# Substitutions in a minibinder against a putative cytochrome c assembly protein

The target is a putative cytochrome c assembly protein from Sulfurihydrogenibium.

Target sequence: MFKKFASVVLLLVGLSFANPQDLIGKKFVDFYGKDESGKVVKASEYIGKGKPAVIVYWAIGDVDTYKVLPKINQLYKKYKDKVIFIAPLLSVSNPKEVQEAKKFIPIDMPVWLAGSDSIKGYSIEKVDVPYLVFIDKNGNIVDIMTTARDIKKIEENIKKLL

Starting binder sequence: MSEKEKLIEKAVEDFSNGFAEAFYEVKDEGNLEDYIKYLRFISARNIRMFLREYAKENGGIAEEELKALIKEVMSRVKKREDEFLEKEEKASQ

Predicted starting complex, target first:
């Protein structure tokens, strides 16, 4: 085993795609989005400023979204005074599609239209949603859950942030 | 068969099969009627997205022709969805 010399240069370039679990313990990756009015928003304006946060990446056209996101929405209602929730929607450029989805999925947490920086920053390449990032009050990632379905575990992770 | 007709037939088959696959993922869930409404919503949305991308990549399908193509594929897929659901309802009796 010996990719020792050439691989050192590749590790410094920052184009290598890390396993999402490798982000745990590091500062959250900042990202932009568009809110439901189409205005540009930035995660670092809200996260790492004294409150913990949960980022909930989701997509329209996913069956697990319909099963799980309403339950995550109940956790949002329970913890919104202590924890910041942001729900970035993947692969959508038109804010009106959020209104269409809300006819079927109760979502009270803020929805942003996610861009490519979120996908690259969190290695969300064809990763099954819901994709959750748990961030402490100082902006450090405590845990990441991919294909998240276990509501008890999601709530346990939220409680650890408090 | 024309390239357009081949596209239509392939799209109708793929979207109809996807609906059936998604139905079996939720068949045993409570509130099945609400799940079916959601599945129809995403089916229609996915058809529009696919055909609009096709039009952009194939350089200048007129907007009225694109609208007609979307309506044609949606109509055929909805018919397949209705037939599938009727068949599933009879099989559960």
């Amino acid at each position: 085993m010996f990719k020792k010399f050439a691989s050192v240069v590749l590790l410094l370039v920052g184009l290598s795609f890390a396993n999402p679990q490798d982000l745990i313990g590091k500062k959250f990756v900042d990202f932009y989005g568009k809110d439901e009015s189409g205005k540009v928003v930035k995660a670092s304006e809200y996260i790492g400023k004294g409150k913990p946060a949960v980022i909930v990446y989701w997509a329209i056209g996913d069956v697990d979204t319909y099963k799980v996101l309403p339950k995550i929405n109940q956790l949002y209602k329970k913890y919104k005074d202590k924890v910041i929730f942001i729900a970035p929607l993947l692969s959508v450029s038109n804010p009106k599609e959020v209104q269409e989805a809300k006819k079927f999925i109760p979502i009270d947490m803020p929805v942003w239209l996610a861009g490519s920086d979120s996908i690259k920053g969190y290695s969300i390449e064809k990763v099954d949603v819901p994709y959750l990032v748990f961030i402490d009050k100082n902006g450090n990632i405590v845990d990441i859950m991919t294909t998240a379905r276990d509501i008890k575990k999601i709530e346990e992770n939220i409680k650890k942030l408090l | 068969m024309s390239e357009k007709e081949k596209l239509i037939e392939k799209a109708v088959e793929d979207f109809s099969n996807g609906f059936a696959e998604a139905f079996y993922e939720v068949k045993d869930e409570g509130n099945l009627e609400d799940y079916i409404k959601y599945l129809r919503f995403i089916s229609a949305r996915n058809i529009r997205m696919f055909l609009r991308e096709y039009a952009k990549e194939n350089g200048g399908i007129a907007e009225e022709e694109l609208k007609a193509l979307i309506k044609e594929v949606m109509s055929r897929v909805k018919k397949r969805e209705d037939e599938f659901l009727e068949k599933e309802e009879k099989a559960s009796q």

None of these binders has been made or tested, so every structure and binding effect described here is a computed prediction.

1. The substitution E25I, in the starting binder's first helix, is predicted to destabilize the complex. The glutamate only grazes target V63 and K67, yet with isoleucine the model cannot place the binder reliably. Losing a negative charge near K67 may contribute. The starting design remains the running best.

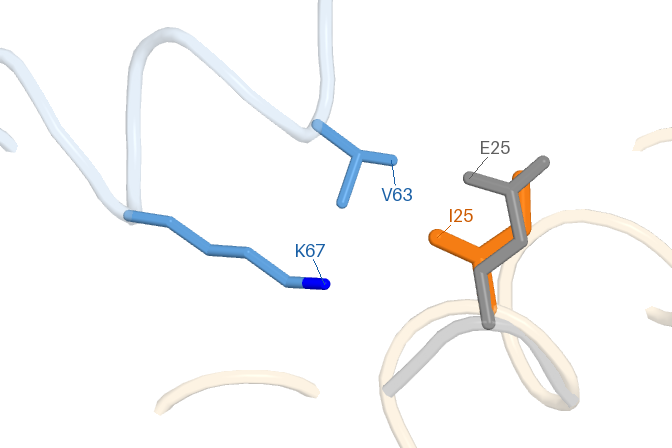
E25I overlaid on the earlier pose near target V63 and K67, with the old side chain gray, the new one orange and target residues blue. These views use one predicted model apiece and draw its polar contacts as dashes; the description keeps to bonds found in a majority of the models.

2. With R45N, in the second helix, predicted affinity falls. The arginine lies against target I60 and forms a salt bridge with E97, whereas the asparagine variant has no dependable pose. Asparagine is probably too short to cover that surface, and it is not kept.

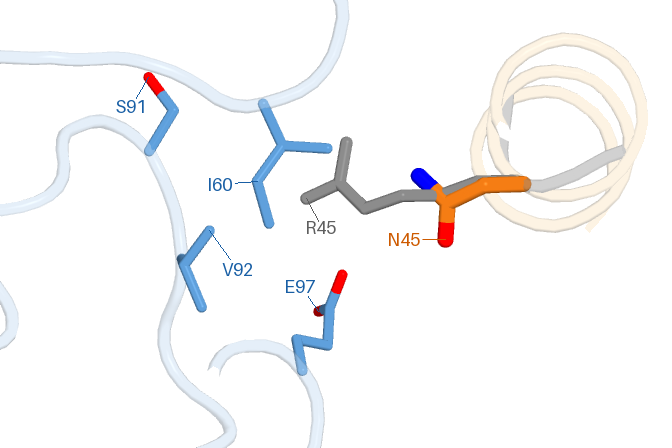
R45N overlaid on the earlier pose, with target I60, S91, V92 and E97.

3. Y38T, also in the second helix, reduces predicted binding. The tyrosine hydrogen-bonds to the backbone of target G61 and D62 and rests against Y66, F104 and I105. With threonine the binder's placement is uncertain, perhaps because nothing in this design makes up for those contacts. The running best is unchanged.

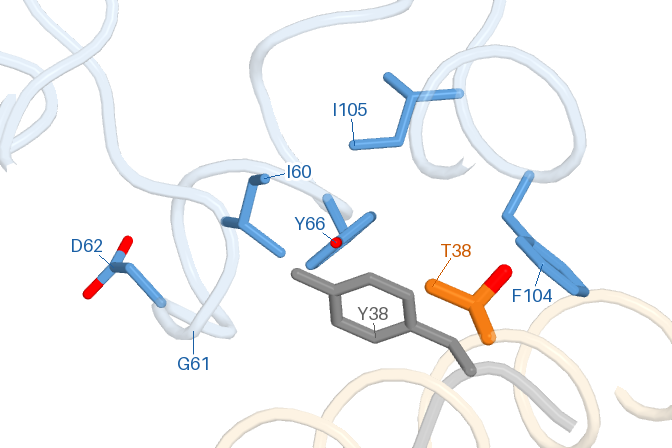
Y38T among target G61, D62, Y66, F104 and I105.

4. Y35W/R45Y, a pair in the second helix, is predicted to stabilize the complex. Binder W35 keeps the tyrosine's contacts with target Y66 and K67 and also reaches V63. Binder Y45 gives up the salt bridge, but lies against target I60 and E97 and hydrogen-bonds to the backbone of S91. Broader aromatic packing plausibly helps, though neither substitution can be credited alone. Both enter the running best.

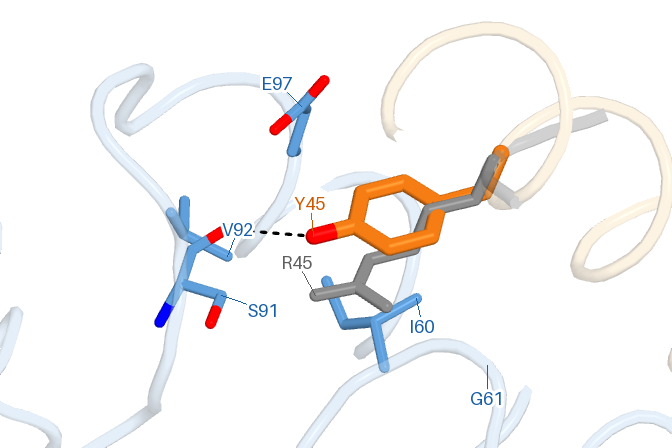
R45Y beside target I60, S91 and E97, with the old binder overlaid on the new pose.

5. E29K/E53N leaves predicted binding about the same. In the binder's loop, E29 forms a salt bridge with target K67, which the lysine replaces with two neighboring positive charges. Binder position 53, in the second helix, makes no lasting contact either way. The reversal seems to cost little, possibly because water screens these charges. Neither substitution is kept.

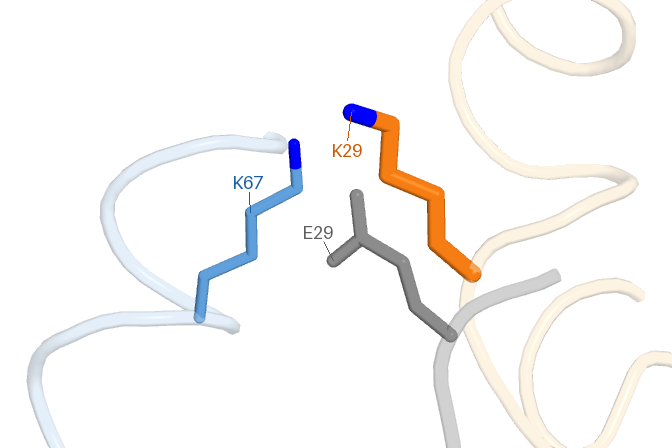
E29K next to target K67.

6. Predicted affinity falls sharply with K37Y. This second-helix lysine only brushes target F104, but the tyrosine variant cannot be positioned with confidence. So slight a contact does not explain so large a loss. The binder keeps K37.

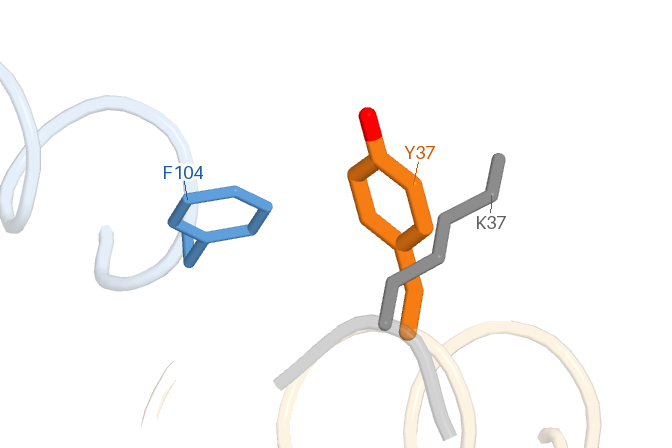
K37Y next to target F104.

7. F15V/Y45W is roughly level with the running best by the score. In the first helix, valine loses the phenylalanine's contact with target F5. Binder W45 retains target I60 and E97 and adds V92, but lacks the hydrogen bond to S91, while binder R48 gains a salt bridge with target E100. Gains and losses may cancel, or each may be small. The pair is set aside.

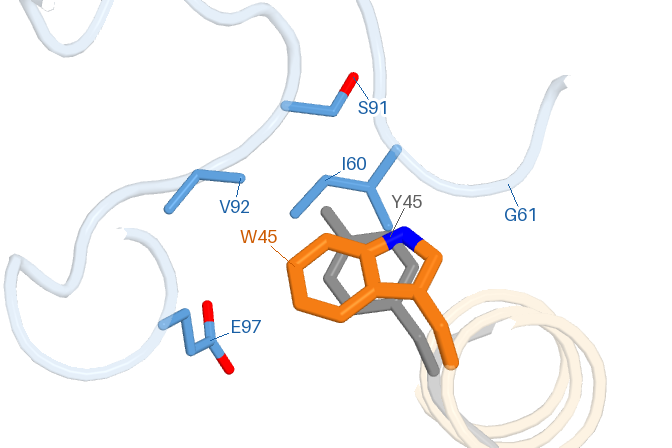
Y45W with target I60, S91, V92 and E97.

8. D34E, early in the second helix, makes no appreciable difference to predicted affinity. Both acids sit at the edge of contact with target Y66, so the extra methylene appears to reach nothing useful. The running best stands.

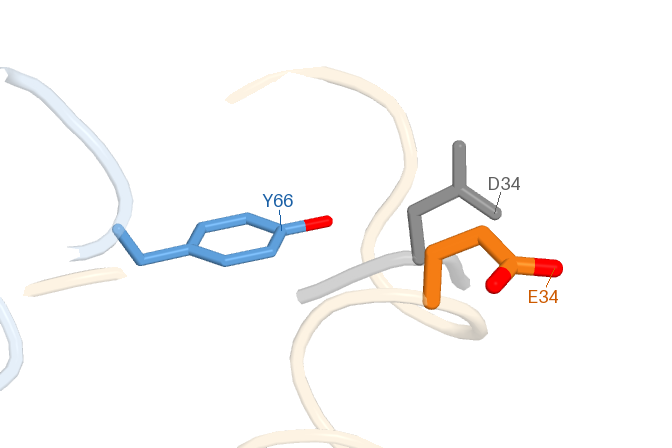
D34E beside target Y66.

9. With D34K, predicted binding is again essentially unchanged. Lysine skims target Y66 just as aspartate does. Together with the previous variant, this suggests that neither length nor charge matters much here. The binder retains D34.

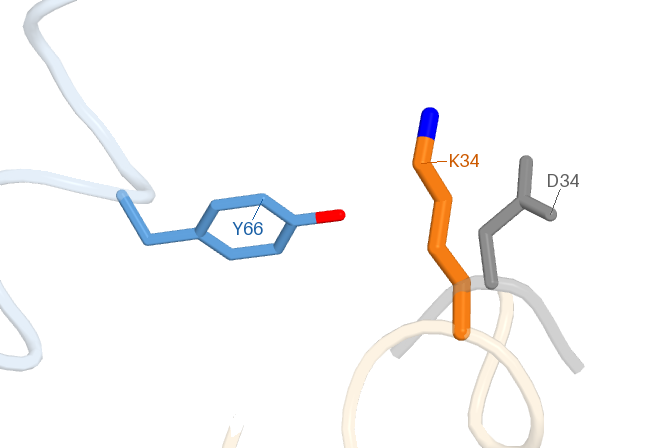
D34K beside target Y66.

10. F19L/A22W, in the first helix, is about as likely to bind as the running best, by the model. Binder position 19 has no persistent target contact before or after. At position 22, tryptophan turns a glancing touch on target V63 into fuller packing, showing that a variant can add contact without a net predicted gain. Neither substitution is carried forward.

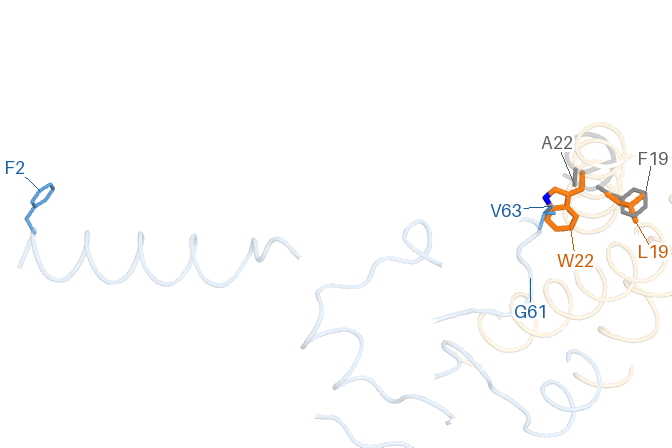
A22W and F19L with target F2, G61 and V63.

11. Predicted affinity rises with V26W, near the end of the first helix. Valine scarcely reaches target V63 and K67, whereas tryptophan lies against K67. Binder E25 now meets target V63 and forms a salt bridge with R149. Binder E29 gains a backbone hydrogen bond to target K67, although binder W35 loses contact with that lysine. The large ring probably helps seat this end of the helix, and the variant becomes the running best.

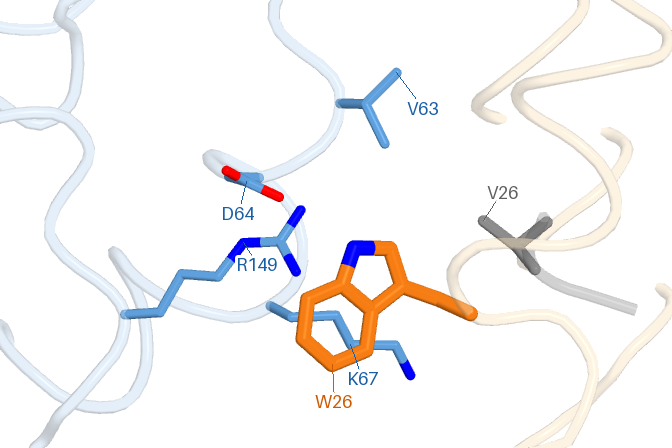
V26W among target V63, D64, K67 and R149.

12. W26L is inferior to the new running best by the score. Leucine still contacts target K67 and adds V63, and binder K37 settles against target F104. However, the contacts just gained by binder E25 and E29 disappear. This suggests that tryptophan's value lies partly in how it positions its neighbors, and W26 stays.

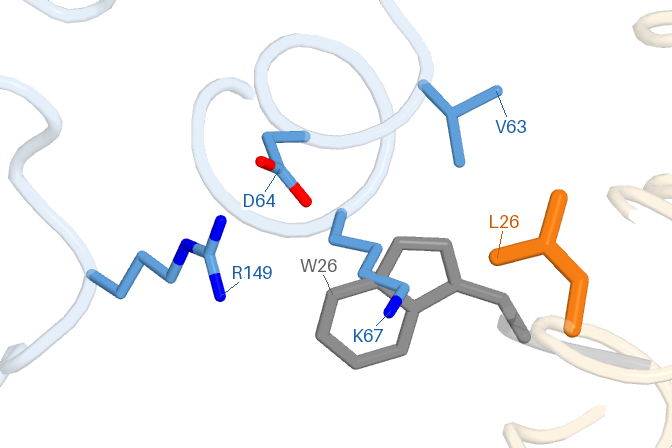
W26L among target V63, D64, K67 and R149.

13. Y38S greatly improves predicted binding. The tyrosine hydrogen-bonds to the backbone of target D62 and contacts Y66, F104 and I105, while serine merely grazes Y66 and F104. The binder shifts, bringing its A22, W35 and F41 against target V63, K67 and Y66, respectively. In exchange, its E25, W35 and Y45 lose their packing with target V63, Y66 and E97. Removing the ring may let the whole binder settle more favorably. Threonine is also small but does poorly in the starting design, so the benefit may depend on serine itself or on the aromatic residues added since. This variant becomes the running best.

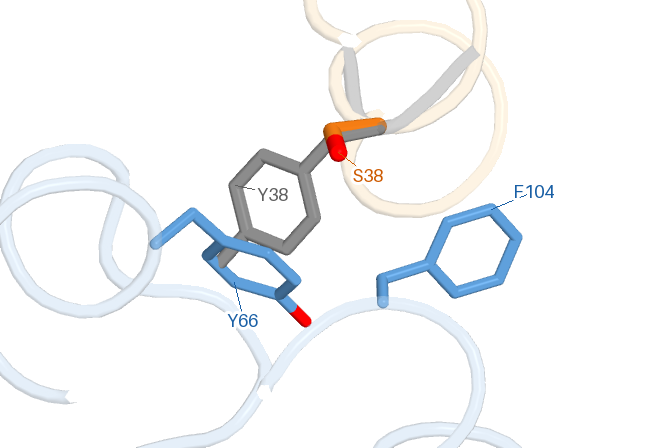
Y38S near target Y66 and F104, with the old binder overlaid on the new pose.

14. W26A is predicted to destabilize the complex severely. In the shifted pose, the tryptophan hydrogen-bonds to target D64 and lies against K67 and R149. Alanine keeps only the K67 contact. Binder E29 also loses its backbone hydrogen bond to target K67, and binder S43 its contact with target F5. A methyl group apparently cannot replace the indole's broad face and hydrogen-bond donor, so W26 is retained.

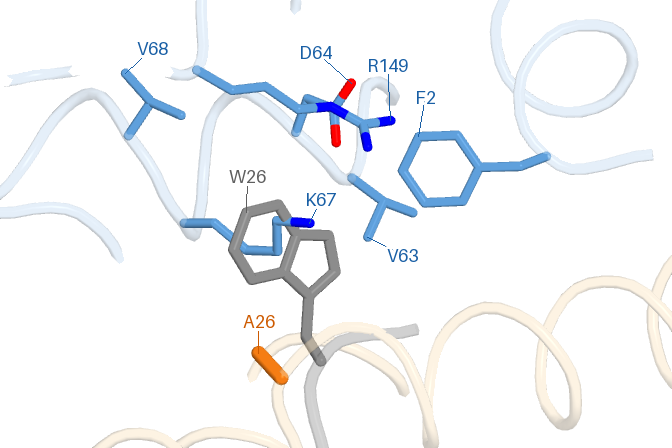
W26A with target V63, D64, K67 and R149.

15. E29Y/I42Y is far less likely to bind, by the model. In the running best, binder E29 makes a backbone hydrogen bond to target K67 and a salt bridge with K71. Binder I42, in the second helix, nestles among target F5, G61, V63 and Y66. The variant yields no trustworthy pose. Crowding at position 42 is plausible, but the two effects cannot be separated, and both substitutions are dropped.

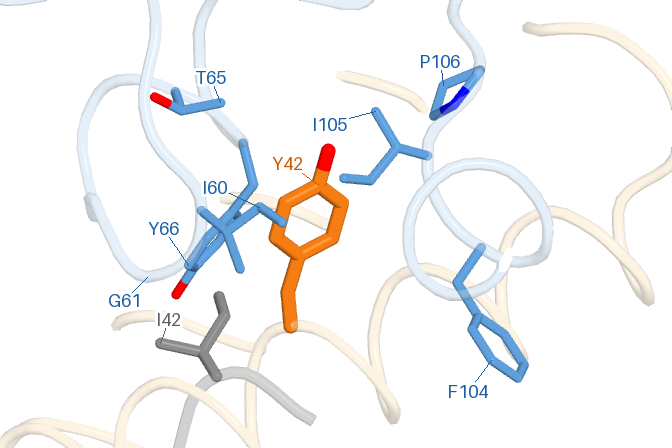
I42Y with target I60, G61, T65, Y66 and I105.

16. With I42K alone, predicted affinity falls steeply, and the model finds no reliable arrangement of the two chains. Lysine would bring a charge into the largely nonpolar patch that isoleucine occupies, probably shedding water without finding an adequate partner. The binder keeps I42.

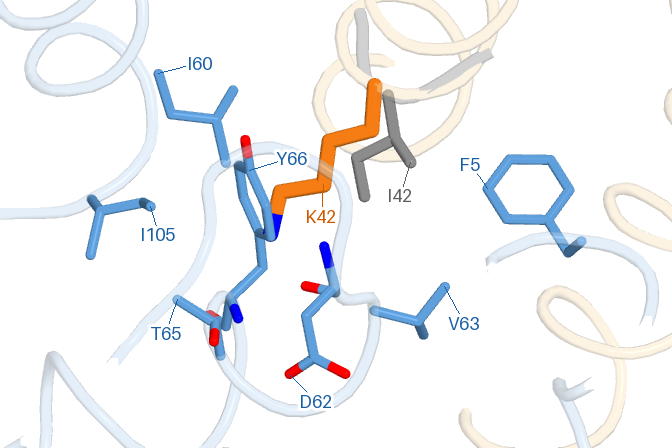
I42K overlaid on the earlier pose, with target F5, I60, V63 and Y66.

17. E29D leaves predicted binding much as it is. Aspartate preserves the backbone hydrogen bond to target K67 and the salt bridge with K71, and also rests against K67. Binder W26 gains packing with target D64, while binder S43 loses target F5. The shorter acid seems to do the same job, and the running best is unchanged.

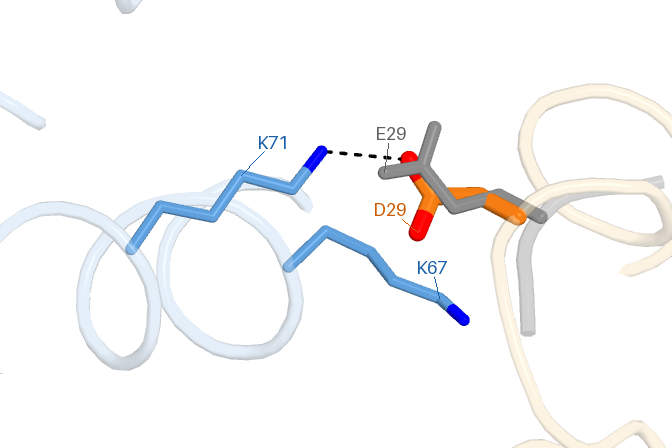
E29D beside target K67 and K71.

The best design overall is variant 13, which carries V26W/Y35W/Y38S/R45Y. Its predicted binding is far better than that of the starting design, and its interface is modelled with confidence.

Final binder sequence: MSEKEKLIEKAVEDFSNGFAEAFYEWKDEGNLEDWIKSLRFISAYNIRMFLREYAKENGGIAEEELKALIKEVMSRVKKREDEFLEKEEKASQ

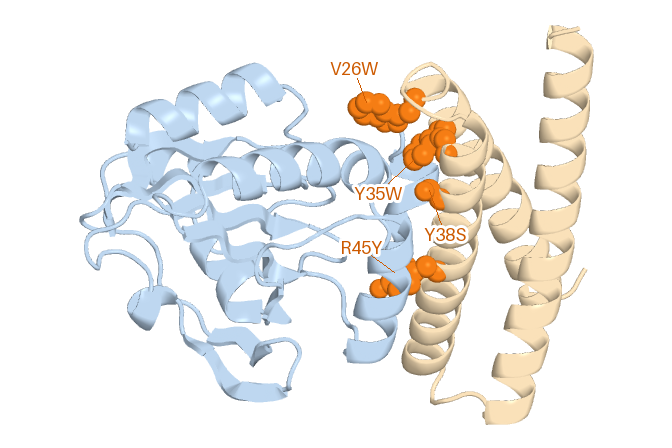
The final complex, with the target pale blue, the binder pale orange and the side chains that differ from the start as orange spheres.

Against this target, the predictions favor a nonpolar and aromatic face on the binder's second helix. Binder F41 covers target I60, Y66, E100, A101 and F104, and binder I42 fits among target F5, G61, V63 and Y66. Flanking them are the aromatic residues W35 and Y45, favored as a pair. The first meets target V63 and K67, while the second meets target I60 and G61 and hydrogen-bonds to S93. Binder N46 adds hydrogen bonds to the target backbone at F5 and G61. In this setting, serine is strongly preferred to tyrosine at binder position 38, despite making little contact itself.

On the first helix and loop, the predictions favor tryptophan at binder position 26, where it engages target D64, K67 and R149. Acidic residues at binder positions 25 and 29 pair with target R149 and K71, and either acid serves at 29. Binder position 34 appears to accept either charge. The binder substitutions to avoid, by the model, are smaller aliphatic residues at 26, isoleucine at 25, tyrosine at 37, asparagine at 45, and lysine or possibly a bulky ring at 42. Threonine at 38 is also disfavored, at least in the starting design.